Engineer: What is the target, and where does the binder sit?

Analyst: It is a DUF4898 domain-containing protein from Acidianus, or possibly one domain of it. The site spans strands rich in lysine, helical segments bearing leucine and phenylalanines, and nearby loops. Every structure and outcome here is computed, not measured.

Engineer: The target sequence is: MVYAVVTLIENCGKIKKVPPSLITNYEKFLNFFLPKNLQSLTVILPYEMMDESEKIREAVMKARPSCVVKILVDKDSKEIVFCL

Our starting design, a minibinder of 94 residues, is: QKLSKKDRKYLYSLLDDVEKNETYSDIKLTHNVISFILLEFANSKKVKKIVEKILAEAKKELDSAKNLPKISKKDRKKLRKIYREAMDTVFASQ

The two are predicted to dock like this:
């Protein structure tokens, strides 16, 4: 089973892993954690979550409409990484 | 919405992070994760209000240490207990 974890880098490069089962709504999650004036976001997805890429892109765009989103796939990762 | 046994175990592991981590920024990140999850899984308005009050107590305690280089072991244990109370409130409601 793929254990997808959402990790945020906030102030001083800290990372916290969150299981995806606990993120019932990515838009709400991103609204809660992302800076309000965010202009750019890179999302690194595990290969196993490739099919989720458009869902995650849409959630970012709804949460931060002016943000430019780049999605990368990392076949060695078991984590979703939101790089600010 | 219901928390699985695995998800409850994950949440309890965050209590270890609260006690293990010594800096404000590390514990604040953990606080935000706990807060987000518990408020999403608080299935009634009554439970959500109780959890919000408990988390506000934790936030006040955490913010009092904002400018310290390290948060004391005593204060980290106090925070751990407050977060455990919030978790148990949500778990008992499910």
């Amino acid at each position: 089973m793929v254990y997808a974890v959402v990790t945020l880098i906030e102030n001083c490069g800290k990372i916290k892993k969150v299981p995806p089962s606990l993120i019932t709504n990515y838009e709400k999650f991103l609204n809660f954690f992302l800076p309000k004036n965010l202009q750019s976001l890179t999302v690194i997805l595990p290969y196993e979550m490739m099919d989720e890429s458009e869902k995650i892109r849409e959630a970012v765009m709804k949460a931060r409409p002016s943000c430019v989103v780049k999605i990368l796939v990392d076949k060695d990762s078991k984590e979703i990484v939101f790089c600010l | 919405q219901k928390l699985s046994k695995k998800d409850r175990k994950y949440l309890y592991s965050l209590l270890d992070d609260v006690e293990k981590n010594e800096t404000y920024s590390d514990i604040k990140l953990t606080h935000n994760v706990i807060s987000f999850i518990l408020l999403e899984f608080a299935n009634s308005k009554k439970v959500k209000k109780i959890v919000e009050k408990i988390l506000a107590e934790a936030k006040k305690e955490l913010d009092s240490a904002k400018n310290l280089p390290k948060i004391s072991k005593k204060d980290r244990k106090k925070l751990r207990k407050i977060y455990r109370e919030a978790m148990d409130t949500v778990f008992a409601s499910q």

How do they meet?

Analyst: Mainly through two binder helices. Helix 1 lies against target K16, K17, P19, S21 and L22. Helix 2 covers a hydrophobic patch formed by target V18, L22, F29, F32 and F33, and makes salt bridges to target K14 and K28. We compare each candidate with the baseline, meaning the best design so far, and all mutations are in the binder.

Engineer: Does T30Q cost us anything in binding?

Analyst: No, predicted binding holds. On helix 2, threonine hydrogen-bonds to target K16, and the longer glutamine does the same. Binder L29 loses its contact with target K14, without evident penalty. With no gain, the starting design remains the baseline.

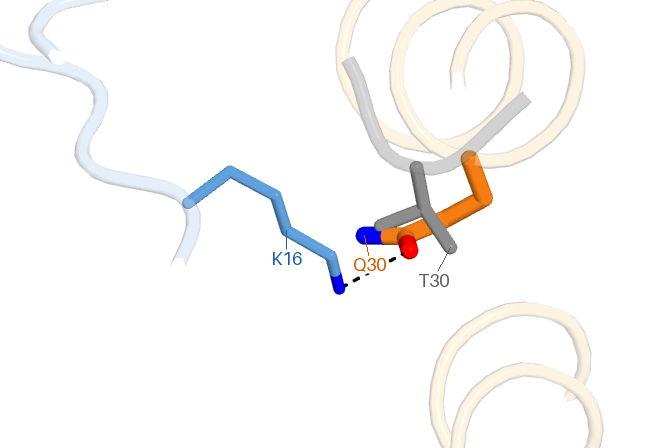
T30Q beside target K16, with the old side chain in gray, the new one in orange and the target in blue. The close-ups each come from a single predicted structure, whose polar contacts are dashed; only those that persist from model to model count as bonds in the text.

Engineer: Describe the predicted consequence of D7I.

Analyst: Decline. On helix 1, aspartate hydrogen-bonds to target S21 and rests against L22. The candidate cannot be placed reliably on the target, so its contacts are unknown, but an isoleucine side chain cannot make that hydrogen bond, which may explain the loss. We keep D7.

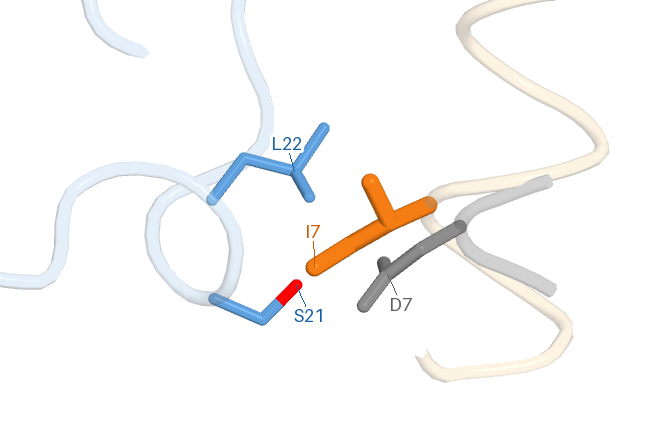
D7I laid onto the earlier design's pose, near target S21 and L22.

Engineer: Does L29W with N32W favour or disfavour binding?

Analyst: It does neither in the predictions. Both sit on helix 2. Position 29 goes from touching target K14, I15 and K16 to touching K16 and F33, while position 32 keeps target F33 and adds F32. This edge seems to have room for large rings, but the pair brings no net benefit and is set aside.

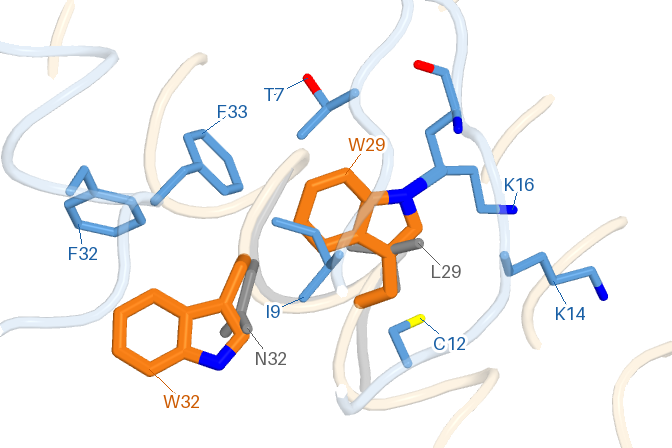
L29W and N32W with nearby target residues, including K14, K16, F32 and F33.

Engineer: Would you expect F36W to help the binder engage?

Analyst: No, modelled engagement seems unaffected. Either ring on helix 2 nestles among target K28, F29, F32 and F33. Tryptophan also donates a hydrogen bond to the backbone of target L22, but such a bond can merely replace one made with water. F36 stays.

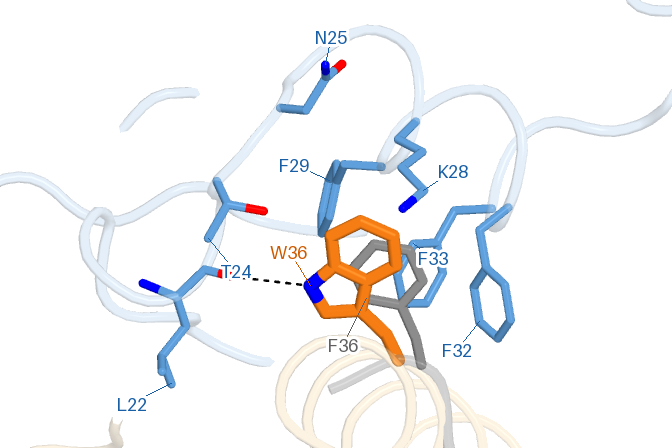
F36W among target L22, K28, F29, F32 and F33.

Engineer: Is L14F with I37E an improvement over the baseline?

Analyst: No, it is a predicted step backward. L14 on helix 1 only grazes target K16, whereas I37 on helix 2 presses against target L22. The candidate has no dependable binding arrangement. Placing a charge against leucine is a plausible cause, though the two effects cannot be separated here. Neither mutation is kept.

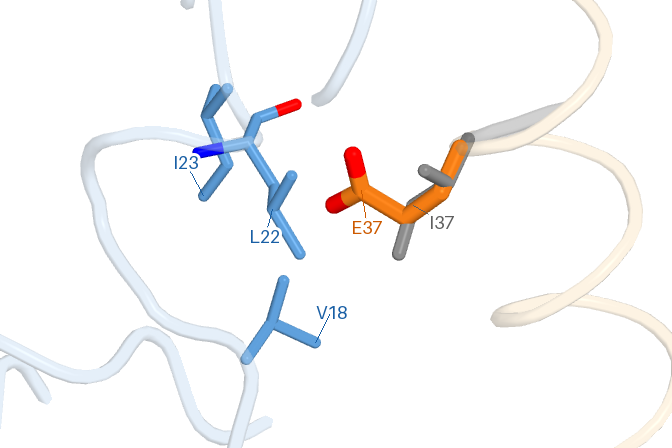
I37E laid onto the earlier design's pose, near target V18, L22 and I23.

Engineer: Does I37K alone cost us anything?

Analyst: Yes, predicted binding weakens. Isoleucine offers target L22 a hydrophobic partner, and with lysine the binder's placement becomes uncertain. Both candidates with a charge here fare worse, which suggests that this spot needs a nonpolar side chain. I37 stays.

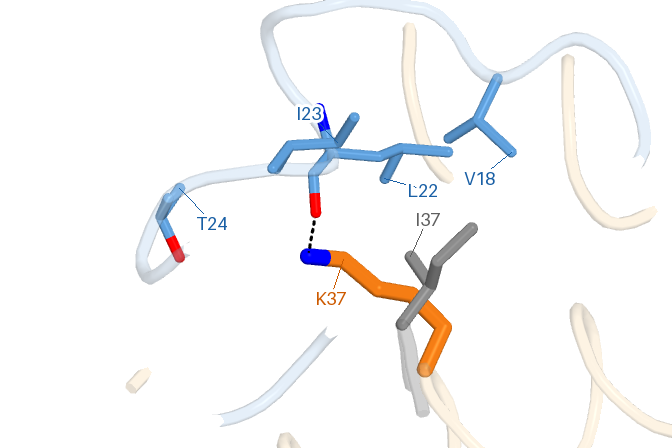
I37K near target V18, L22, I23 and T24.

Engineer: Give me a verdict on the computed effect of Y10A.

Analyst: Decline. This helix 1 tyrosine hydrogen-bonds to the backbone of target K17 and lies across K17, P19 and L22. Alanine has neither the ring nor the hydroxyl, and no trustworthy complex emerges. The baseline is unchanged.

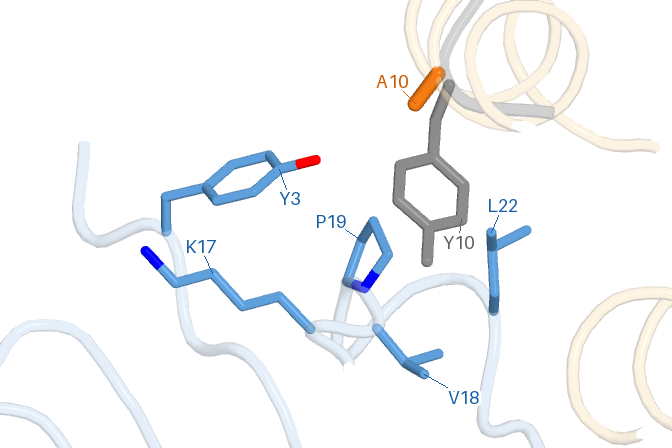
Y10A laid onto the earlier design's pose, near target K17, P19 and L22.

Engineer: Does Y10I favour or disfavour binding?

Analyst: It is predicted to disfavour binding. Isoleucine offers more hydrophobic bulk than alanine, yet the pose is again unresolved. It presumably lacks the reach and polar tip that let tyrosine cover target P19 and L22 while bonding to the K17 backbone. We keep Y10.

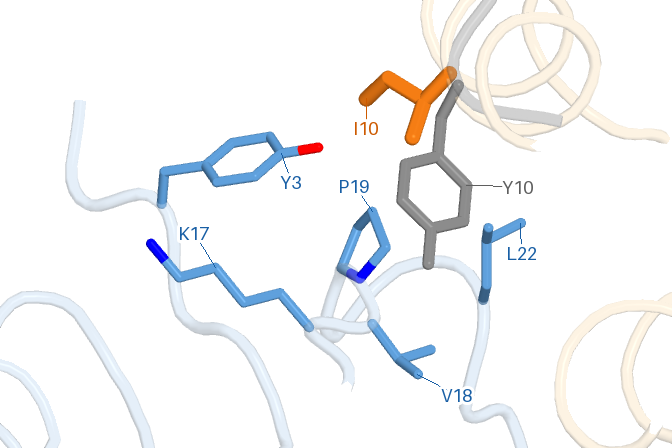
Y10I laid onto the earlier design's pose, near target K17, P19 and L22.

Engineer: Would you expect Y10V with L14K to help?

Analyst: No, the pair is expected to hinder engagement. Valine gives up tyrosine's ring and its bond to target K17, while lysine puts a positive charge where leucine brushes target K16. Either could hurt, and there is no reliable complex to inspect, but the result fits the other replacements of Y10. Both are dropped.

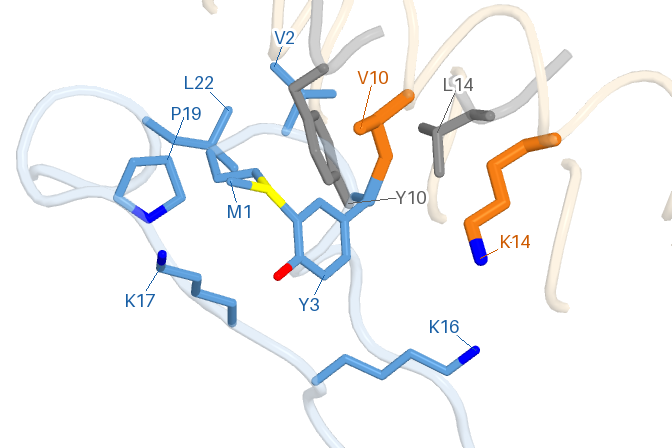
Y10V and L14K with nearby target residues, including K16, K17, P19 and L22.

Engineer: Is S25P an improvement over the baseline?

Analyst: No, it is computed to be on par. Serine makes only glancing contact with target K14, and proline has no persistent contact. The position lies at the beginning of helix 2, where proline is generally easier to accommodate than in mid-helix. S25 stays.

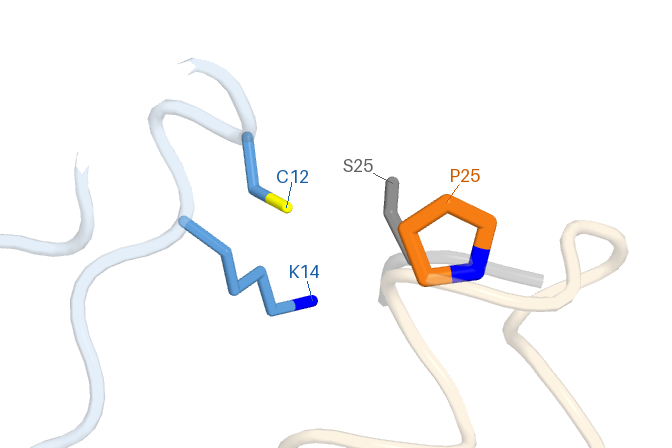
S25P near target C12 and K14.

Engineer: Does V33L with K81I cost us any binding?

Analyst: No, it gains predicted binding. On helix 2, leucine meets the same target residues as valine, namely K16, V18 and F33, and its extra length may fill the space more snugly. Position 81 on helix 4 has no lasting target contact before or after. V33L is easier to rationalize, but neither mutation is isolated, so the credit belongs to the pair. Both enter the baseline.

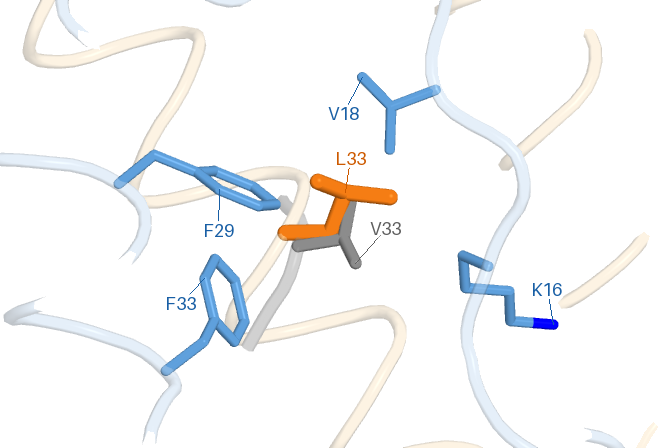
V33L among target K16, V18, F29 and F33.

Engineer: Sum up the prediction for L33Q.

Analyst: Decline, and a large one. Leucine sits against target K16, V18 and F33, while the glutamine candidate finds no convincing placement. The side chains are similar in size, so the likely problem is burying a polar amide in hydrophobic surroundings. L33 stays.

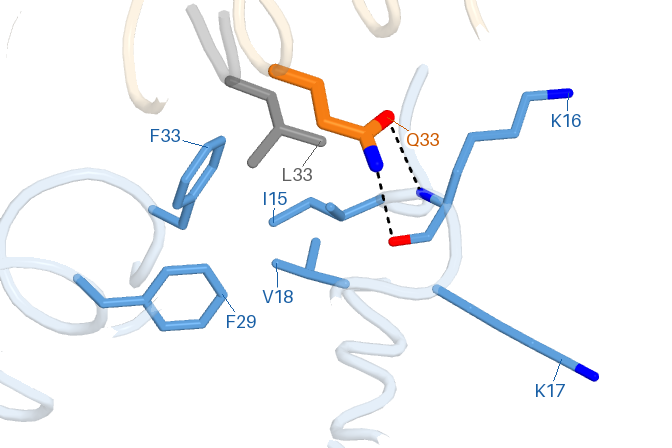
L33Q with nearby target residues, including K16, V18, F29 and F33.

Engineer: Does L33R favour or disfavour binding?

Analyst: It strongly disfavours modelled binding. The pose is again uncertain, but in leucine's place arginine would bring a charge against target V18 and F33, close to the positive K16. Together with glutamine, it points to a need for a nonpolar residue here. We keep leucine.

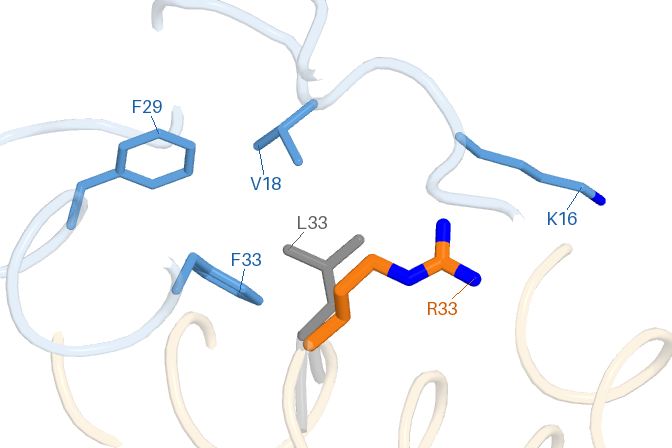
L33R near target K16, V18, F29 and F33.

Engineer: Would you expect L15I with K45P to help?

Analyst: No, predicted engagement is about the same. Position 15 on helix 1 and position 45 on helix 3 make no sustained contact with the target in either design, so an even result is unsurprising. Neither mutation is carried forward.

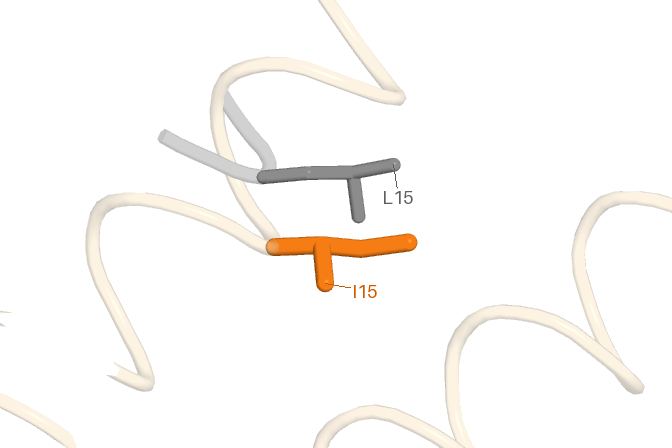
L15I, with no target residue close enough to be drawn.

Engineer: Is D7L an improvement over the baseline?

Analyst: No, the prediction is a step backward. Leucine touches target P19 and L22 but gives up aspartate's hydrogen bond to S21. Elsewhere, binder F36 gains target L22, while binder Y10, N32 and L33 lose target L22, F32 and V18, respectively. Both hydrophobic replacements of D7 fare worse, suggesting that its polar contact matters. D7 stays.

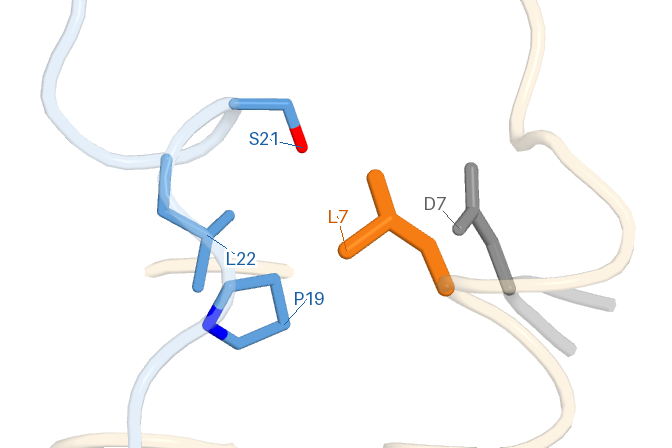
D7L near target P19, S21 and L22, with the old binder laid onto the new pose.

Engineer: Does F91I cost us anything?

Analyst: No, it brings a large gain in predicted binding. Neither residue at this helix 4 position keeps contact with the target, so direct contacts do not explain it. Helix 2 does show changes: binder S25 gains a hydrogen bond to target K14, binder L29 reaches target L84, binder L33 trades target K16 for F29, and binder F36 loses target F33. Altered packing within the binder may change how that helix is presented, though this is an inference. F91I joins the baseline.

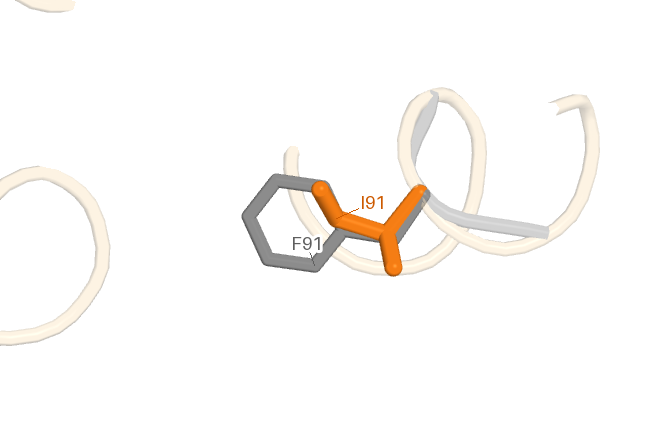
F91I with the old binder laid onto the new pose and no target residue close enough to be drawn.

Engineer: Describe the modelled consequence of T30D.

Analyst: Improvement. Threonine's hydrogen bond to target K16 becomes a salt bridge, although binder L29 loses contact with that lysine. Neutral glutamine keeps the hydrogen bond without a gain on the starting design, so the negative charge is probably what helps. T30D is carried forward.

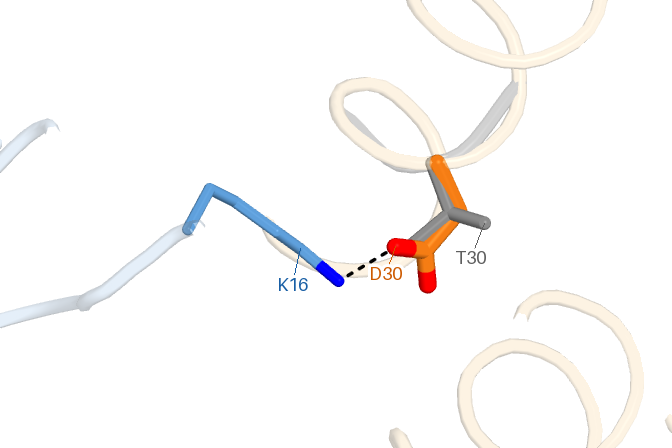
T30D beside target K16.

Engineer: Does N32H favour or disfavour binding?

Analyst: Neither, by prediction. Both residues lie against target F32 and F33 from helix 2, and the hydrogen bond moves from the backbone of target F33 to that of F32. It looks like an even exchange, and binder N32 stays.

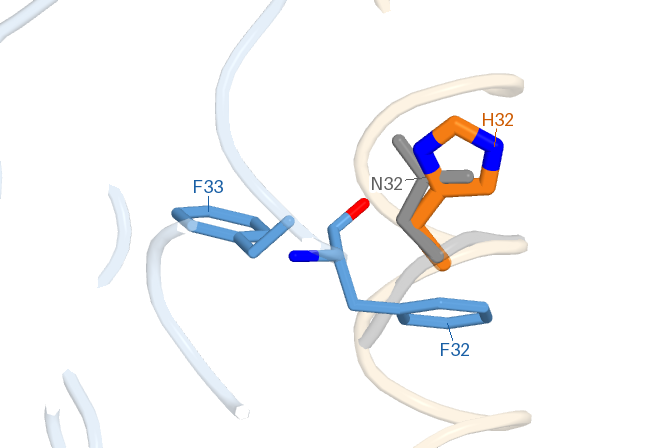
N32H beside target F32 and F33.

Engineer: Which design is best overall?

Analyst: The one carrying T30D, V33L, K81I and F91I. Its predicted binding is far better than the starting design's, and its interface is modelled with confidence. Its sequence is: QKLSKKDRKYLYSLLDDVEKNETYSDIKLDHNLISFILLEFANSKKVKKIVEKILAEAKKELDSAKNLPKISKKDRKKLRIIYREAMDTVIASQ

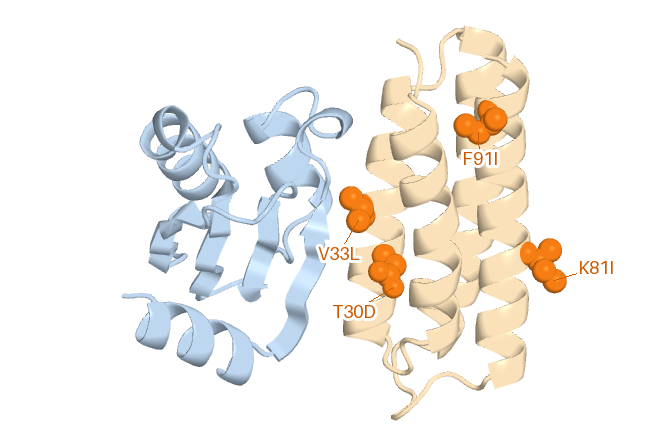
The whole final complex, with the target in pale blue, the binder in pale orange and the side chains that differ from the start as orange spheres.

Engineer: What does this target want from a binder?

Analyst: The predictions favour a hydrophobic face on helix 2. Binder L33 meets target V18, F29 and F33, an aromatic ring at binder 36 meets target K28, F29 and F32, and binder I37 and F41 cover target L22. Around that face, they favour acids paired with lysines: binder D17 and D30 with target K16, and binder E40 with target K28. Of those acids, only D30 is supported by a mutation. On helix 1, they favour aspartate at 7 for target S21 and tyrosine at 10 for the target K17 backbone, P19 and L22.

Away from the interface, isoleucine is strongly preferred to phenylalanine at binder 91, so residues that never hold the target still deserve attention. Larger rings at binder 29, 32 and 36 are tolerated without predicted gain. The changes to avoid, according to the predictions, are polar or charged residues at binder 33, a charge at 37, aliphatic replacements at 7, and smaller nonpolar side chains in place of tyrosine at 10.